Nanobody mutants against a Roseobacteraceae monooxygenase

The target, a monooxygenase from Roseobacteraceae: MITEIVTFKVPRTMPREAVLEAFEDSAAAWRAHPKLRRKAYLFDAEAGIAGGVYSWDSIADAKAAHGEDFLARVERVFGSRPTFQYFETPLIVENARDAG

The starting binder, a nanobody (VHH): EVQLVESGGGVVQPGGSLRLSCAASGFTISKRRMYWYRQAAGIERELIAAIYKGGITSYVDSVKGRFTISRDNSENTMYLQMNSLRAEDTGLYYCATDKDPNSLSSELYWGQGTLVTVSS

This is the structural model for those sequences.
């Protein structure tokens, strides 16, 4: 299991609604992605940072999904180049909601 | 099928104004993110303005405050109002939209471009 963290700058003048629209535009493709286990979208409006946390089986799957088309789309929509961090994920804790 | 046709380019003096139009067919512009790009001689095309499906707009710093992107949904037409024009605004202006707005692809549909020349 690999956790990939992708971050990129967002113009401070870009409205929150535009950021969320861009997230929703991509969501259908990620839901249908055959290799992606999970994605959480990230947004820090005060810092002007957006991104995603992705769970993959391998770094190779992660890098294949984040090739030149992804970079071009992020630059077009958000005006910046993303940065990538990769972590082995040896343990996951998921807490159940109240069994009520 | 999908077609984008720009118009309104021309020659204007510094400080002048122009309004560009982008007539769209084959899709509904209010359901797409739409872009204006500019290409000066010897430079790659650069994104300068965008209008989002909900009507929110964004601009690069070099045109903010001088250019205004808008659309008329009943005419299926996008506009770029350009005020306080400078010599560095000279170039070919394109409208564009994503080929598939719900994919991860970076491919665009492009218009043919309209030439803007700012000279004294």
């Amino acid at each position: 299991m690999i956790t990939e963290i992708v971050t990129f700058k967002v113009p401070r003048t870009m409205p929150r609604e535009a950021v969320l629209e861009a997230f929703e535009d991509s969501a259908a493709a990620w839901r249908a992605h055959p290799k992606l286990r999970r994605k959480a979208y990230l947004f820090d409006a005060e810092a002007g940072i957006a991104g995603g946390v992705y769970s993959w089986d391998s770094i190779a799957d992660a890098k294949a999904a984040h090739g030149e088309d992804f970079l071009a789309r992020v630059e077009r929509v958000f005006g910046s180049r993303p940065t990538f961090q990769y972590f082995e994920t040896p343990l996951i804790v998921e807490n159940a909601r109240d069994a009520g | 099928e999908v077609q984008l046709v720009e118009s309104g380019g021309g020659v204007v003096q510094p400080g002048g104004s122009l309004r560009l139009s982008c007539a769209a067919s084959g899709f509904t512009i209010s359901k797409r993110r739409m872009y204006w790009y500019r290409q000066a001689a010897g430079i790659e095309r650069e994104l300068i303005a965008a209008i989002y499906k909900g009507g929110i707009t964004s601009y690069v710093d070099s045109v903010k405050g001088r250019f205004t992107i808008s659309r008329d949904n009943s005419e299926n037409t996008m506009y770029l109002q350009m005020n306080s024009l400078r010599a560095e605004d000279t170039g070919l202006y394109y409208c564009a939209t994503d080929k598939d707005p719900n994919s991860l692809s970076s491919e665009l549909y492009w218009g043919q471009g309209t030439l803007v020349t700012v000279s004294s």

The site on the target is mostly helical. It offers an acidic patch at Glu21 and Asp25, a basic pair at Arg73 and Arg76 with Asp69 nearby, and nonpolar surfaces at Met14, Pro15, Ala29, Trp30 and Val77. In the starting binder, CDR2 faces the target's Met14, Pro15 and acidic patch, while Arg33 of CDR1 forms salt bridges with that patch. CDR3 reaches from the target's Trp30 to its two arginines, and framework residues Tyr37 and Leu47 help surround target Arg76.

Each effect reported here rests on a computer assessment of a predicted interface, so neither structures nor outcomes are measured. Residues are numbered sequentially along each chain, not by an antibody scheme. All mutations are in the binder, and each mutant is made from and compared with the template, meaning the best design so far.

1. What happens with Lys53His in CDR2 and Ser103Trp in CDR3? The modelled interface deteriorates, and the template stays. Lys53 lies against target Glu21 and forms a salt bridge with target Asp25, which a shorter, mostly neutral histidine is unlikely to keep. Ser103 only grazes the target's Ala29 and Arg73, and tryptophan adds much bulk there. The mutant cannot be placed reliably on the target, so either explanation is an inference.

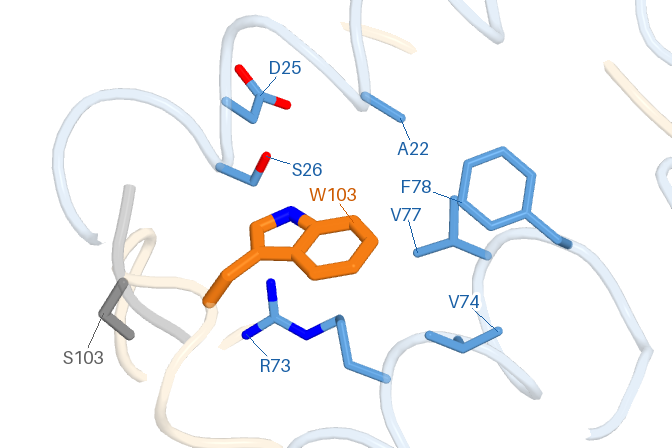
Ser103Trp, with the old side chain in gray, the new one in orange and target residues, including Asp25, Ser26 and Arg73, in blue. In every panel, a dashed line is a polar contact in that particular model; the text follows the consensus of the predictions, so the two can differ.

2. How does CDR3 respond to Asp100Leu with Leu104Asp? Computed binding goes down. Asp100 has only a marginal contact with target Arg73, whereas Leu104 rests on the target's Ala29 and Trp30. The new contacts are uncertain, but burying a carboxylate on that nonpolar surface would cost it its water without offering a charged partner.

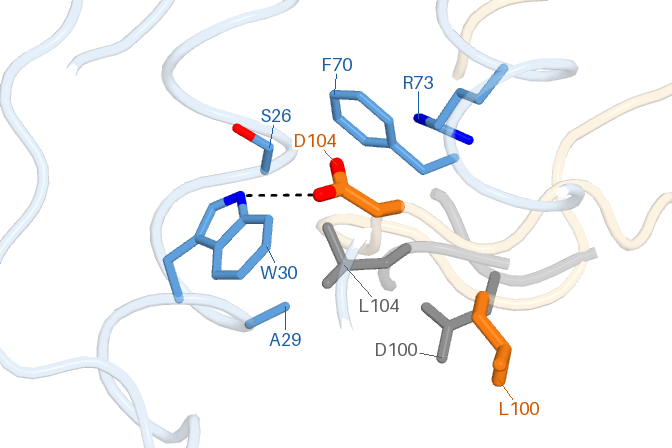
Leu104Asp and Asp100Leu near the target's Ala29, Trp30 and Arg73.

3. What comes of Tyr35Met in CDR1 with Tyr52Phe in CDR2? This pair lowers computed binding. In the template, Tyr35 leans on target Arg76, and Tyr52 touches target Met14 while hydrogen bonding to the backbone of target Val77. Methionine gives up the first ring, and phenylalanine gives up the second ring's hydroxyl. With no dependable model of the mutant complex, either loss could be responsible.

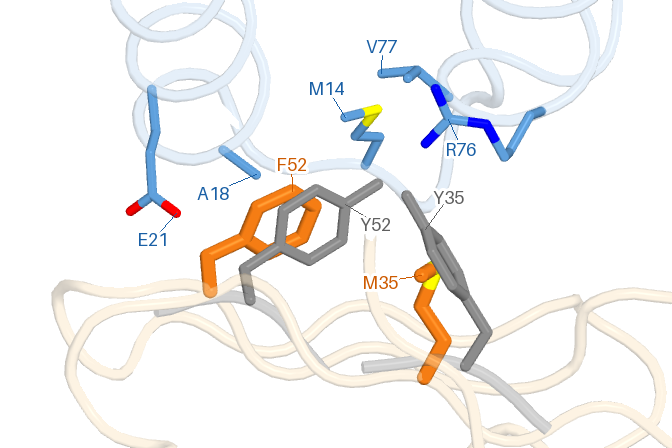
Tyr52Phe and Tyr35Met with the target's Met14, Glu21, Arg76 and Val77.

4. What is the effect of Arg33Leu in CDR1 and Leu108Asp in CDR3? The modelled interface deteriorates. Leucine removes a positive charge that sits close to target Arg73, but it also cannot form Arg33's salt bridges to the target's Glu21 and Asp25. Aspartate might pair with target Arg76, yet it lacks the nonpolar surface that Leu108 lays against that residue. The prediction settles on no clear arrangement, leaving these trade-offs unresolved.

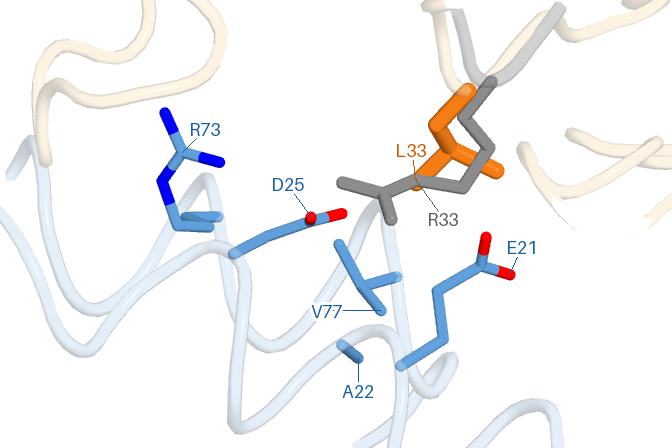
Arg33Leu among the target's Glu21, Asp25, Arg73 and Val77.

5. What do Tyr52Asn in CDR2 and Leu104Asn in CDR3 do? The modelled interface improves greatly, and this mutant becomes the template. Position 52 gives up its contacts with the target's Met14 and Val77 and settles against target Glu21, where a small amide plausibly suits the acidic neighbour. Asn104 still touches target Trp30 but no longer target Ala29. In the new template, binder Arg33 rests on target Val77 without its earlier salt bridges or its close approach to target Arg73. The gain cannot be assigned to either mutation alone.

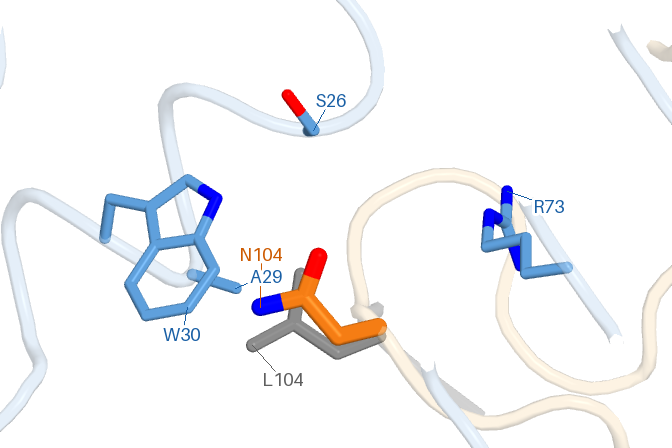
Leu104Asn beside the target's Ser26, Ala29, Trp30 and Arg73.

6. How does Arg33Phe in CDR1 fare alongside Asp98Gln in CDR3? Computed binding goes down sharply. Asp98 forms salt bridges with the target's Arg73 and Arg76, and neutral glutamine cannot supply that charge pairing. Phenylalanine could in principle cover target Val77 as Arg33 does, though its ring is wider and stiffer. No trustworthy structure emerges, but the lost acid is a reasonable suspect.

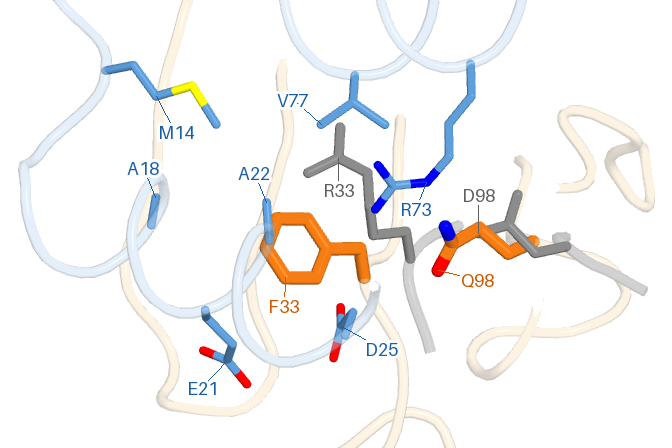
Arg33Phe and Asp98Gln with the target's Glu21, Asp25, Arg73 and Val77.

7. What follows from Lys53Asp in CDR2 and Leu108Tyr in CDR3? The result is a large drop in computed binding. The mutant's position on the target is uncertain, but reversing the charge at 53 would turn a salt bridge with target Asp25 into repulsion from the acidic patch. Tyrosine also needs more room than Leu108 takes up against target Arg76.

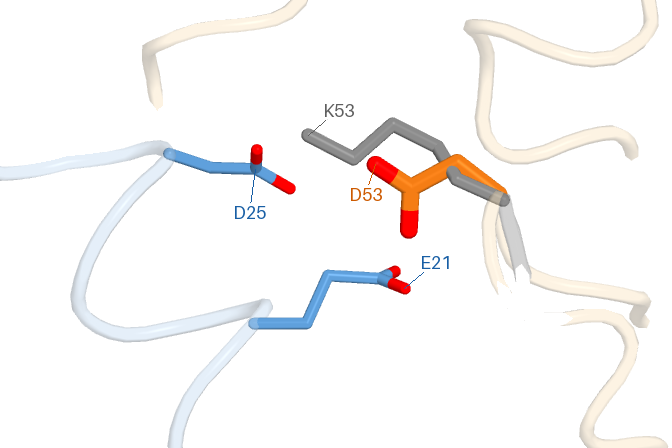
Lys53Asp, laid onto the template's pose, beside the target's Glu21 and Asp25.

8. What if two CDR3 serines change, through Ser103Gly and Ser106Leu? The modelled interface deteriorates badly. In this template the backbone of Ser103 hydrogen bonds to target Arg73. Ser106 hydrogen bonds to target Asp69 and, through its backbone, to target Arg76. Leucine has no hydroxyl to offer the acid, and glycine may loosen the loop, although there is no reliable mutant complex to confirm either idea.

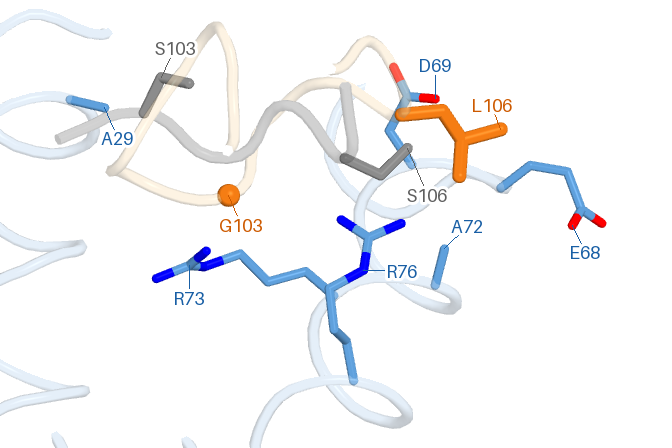
Ser106Leu and Ser103Gly near the target's Ala29, Asp69, Arg73 and Arg76.

9. How do the added charges of Asn52Arg in CDR2 and Ser105Asp in CDR3 play out? Computed binding falls steeply. Asn52 sits against target Glu21 and the backbone of Ser105 bonds to target Arg73, so both new charges look complementary on paper. The mutant finds no convincing fit, and the old contacts do not explain why. An opposite charge nearby does not guarantee the geometry for a salt bridge.

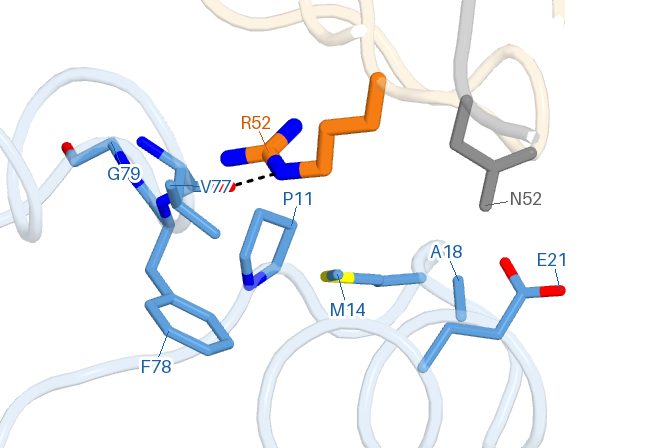
Asn52Arg amid the target's Met14, Ala18, Glu21 and Val77.

10. Where do Arg33Tyr in CDR1 and Lys53Ser in CDR2 lead? They bring a severe deterioration of the modelled interface. Serine is uncharged and too short to replace Lys53, which runs along target Glu21 and pairs with target Asp25. Tyrosine puts a rigid ring where flexible Arg33 meets target Val77. Both may contribute, though the new contacts cannot be read with confidence.

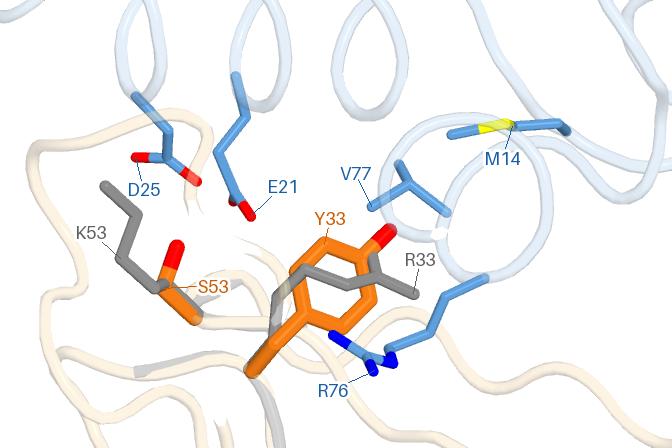
Arg33Tyr and Lys53Ser, laid onto the template's pose, with the target's Glu21, Asp25 and Val77.

11. What happens in CDR3 with Asn102Gly and Asn104Leu? Computed binding goes up, and both mutations enter the template. Leucine, the starting residue at 104, again covers target Ala29 as well as target Trp30, which fits a preference for a nonpolar side chain there. Asn102 only brushes the target's Asp25, Ala28 and Ala29, and glycine keeps just the last of these light contacts. The pair gains even though binder Pro101 loses its backbone hydrogen bond to target Arg73.

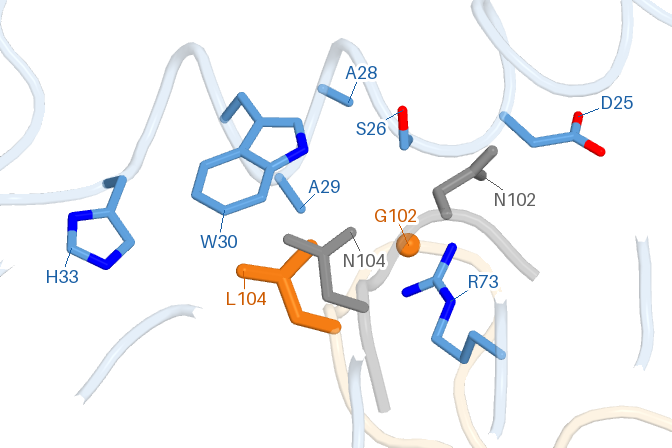
Asn104Leu and Asn102Gly by the target's Asp25, Ala28, Ala29 and Trp30.

12. What is the result of Gly54Asn in CDR2 with Leu104Tyr in CDR3? The modelled interface deteriorates greatly. Gly54 makes a backbone hydrogen bond to target Glu21, possibly from a conformation that a residue with a side chain adopts less easily. Tyrosine is longer and more polar than the leucine on the target's Ala29 and Trp30. The predicted complex is too uncertain to show which change matters.

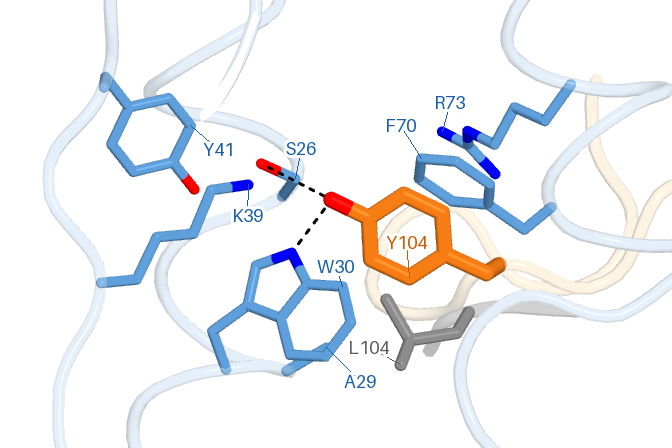
Leu104Tyr with the target's Ala29, Trp30, Phe70 and Arg73.

13. How do the neighbouring CDR3 mutations Ser105Asn and Ser106His perform? Computed binding goes down by a wide margin. Ser105 only skims the target's Asp69 and Arg73 in this template, while Ser106 holds its hydrogen bonds to the target's Asp69 and Arg76. Histidine can also hydrogen bond, so its size may be the difficulty, but the mutant has no well-defined placement to test that against.

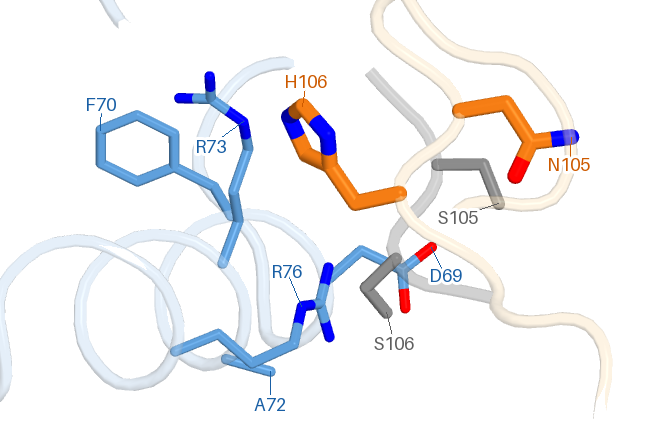
Ser106His and Ser105Asn next to the target's Asp69, Ala72, Arg73 and Arg76.

14. What do Ile56Tyr in CDR2 and Glu107Leu in CDR3 bring? The modelled interface improves, and the template takes both. Ile56 touches the target's Pro15 and Ala18, and the broader tyrosine ring extends this coverage to target Met14. Position 107 has no lasting contact with the target before or after. The added packing is the more visible explanation, although removing a charge at 107 could act indirectly.

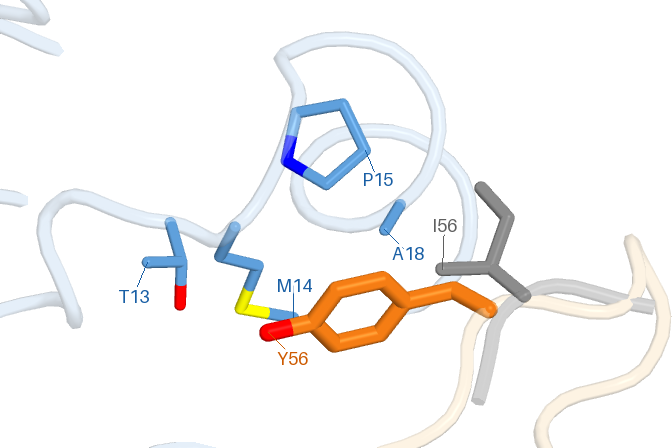
Ile56Tyr beside the target's Thr13, Met14, Pro15 and Ala18.

15. What if Arg33Tyr in CDR1 is paired with Ser106Gly in CDR3? Computed binding drops heavily. Tyr33 keeps the contact with target Val77 and adds a hydrogen bond to target Asp25, but Gly106 retains only faint contact with the target's Asp69 and Arg76. Elsewhere, binder Tyr37 loses its hydrogen bond to target Arg76, and target Glu21 loses both the packing of binder Asn52 and the backbone bond from binder Lys53. One new bond apparently cannot offset losses across the site.

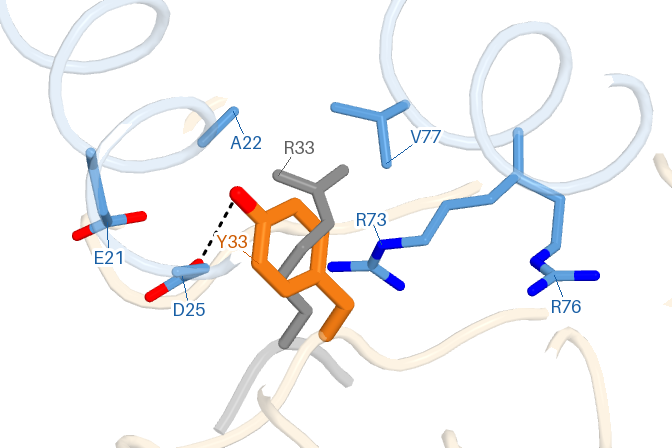
Arg33Tyr among the target's Glu21, Asp25, Arg76 and Val77.

16. How does the binder respond to Tyr56Asp in CDR2 and Asp98Arg in CDR3? Its modelled interface deteriorates severely. Aspartate replaces the ring covering the target's Met14, Pro15 and Ala18 with a small charged group. Arginine at 98 would face target Arg76 with a like charge where the template has a salt bridge. Both look unfavorable, though the prediction yields no secure binding arrangement.

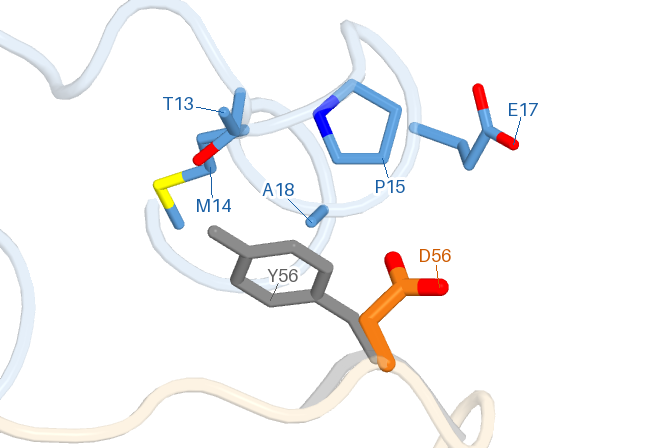
Tyr56Asp, laid onto the template's pose, near the target's Met14, Pro15, Glu17 and Ala18.

17. What comes of Tyr56Thr in CDR2 together with Leu104Tyr in CDR3? Computed binding goes down a long way. Thr56 still meets the target's Pro15 and Ala18 but not its Met14, and binder Asn52 loses a hydrogen bond to target Glu21. Tyr104 keeps the target's Ala29 and Trp30 and also reaches its His33, while binder Ser103 gains a backbone bond to target Arg73. The CDR2 losses may outweigh these additions, or tyrosine may fit poorly at 104 despite touching more.

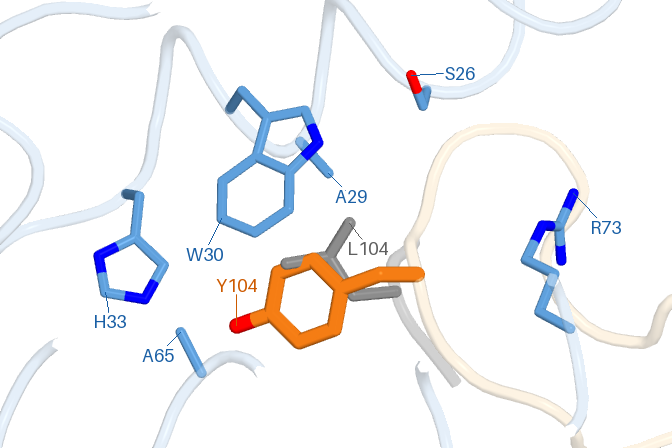
Leu104Tyr with the target's Ala29, Trp30, His33 and Arg73.

The best design overall is mutant 14: EVQLVESGGGVVQPGGSLRLSCAASGFTISKRRMYWYRQAAGIERELIAAINKGGYTSYVDSVKGRFTISRDNSENTMYLQMNSLRAEDTGLYYCATDKDPGSLSSLLYWGQGTLVTVSS

It differs from the start by Tyr52Asn, Ile56Tyr, Asn102Gly and Glu107Leu. Its modelled interface is far better than the starting one and is predicted with confidence.

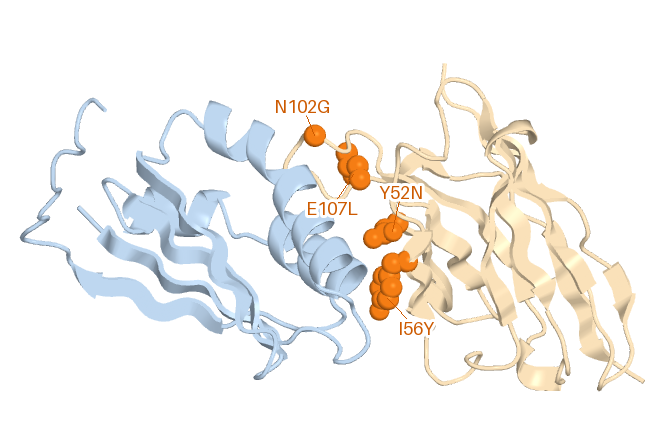
The whole final complex, with the target in pale blue, the binder in pale orange and the side chains that differ from the start as orange spheres.

What does this target want from a binder? Since the mutations come in pairs, preferences at single positions are inferences. In CDR2, the predictions favor a small amide at 52, lysine at 53 and glycine at 54, all hydrogen bonding to target Glu21, with the lysine also pairing with target Asp25. They favor an aromatic ring at 56 to cover the target's Met14, Pro15 and Ala18.

In CDR3, the predictions favor an acid at 98 facing target Arg76, leucine at 104 on the target's Ala29 and Trp30, and serines at 105 and 106 along the target's Asp69, Arg73 and Arg76. Binder Tyr35, Tyr37, Leu47 and Leu108 complete the surroundings of target Arg76, and binder Arg33 stays on target Val77.

Computed binding is lower in the mutants that remove or reverse the charge at 53 or 98, replace Arg33 or Ser106, put aspartate at the packing positions 56, 104 or 108, or enlarge 104 to tyrosine. On the whole, the predictions favor extending nonpolar contact while keeping the binder's hold on the target's Glu21, Asp69 and Arg76.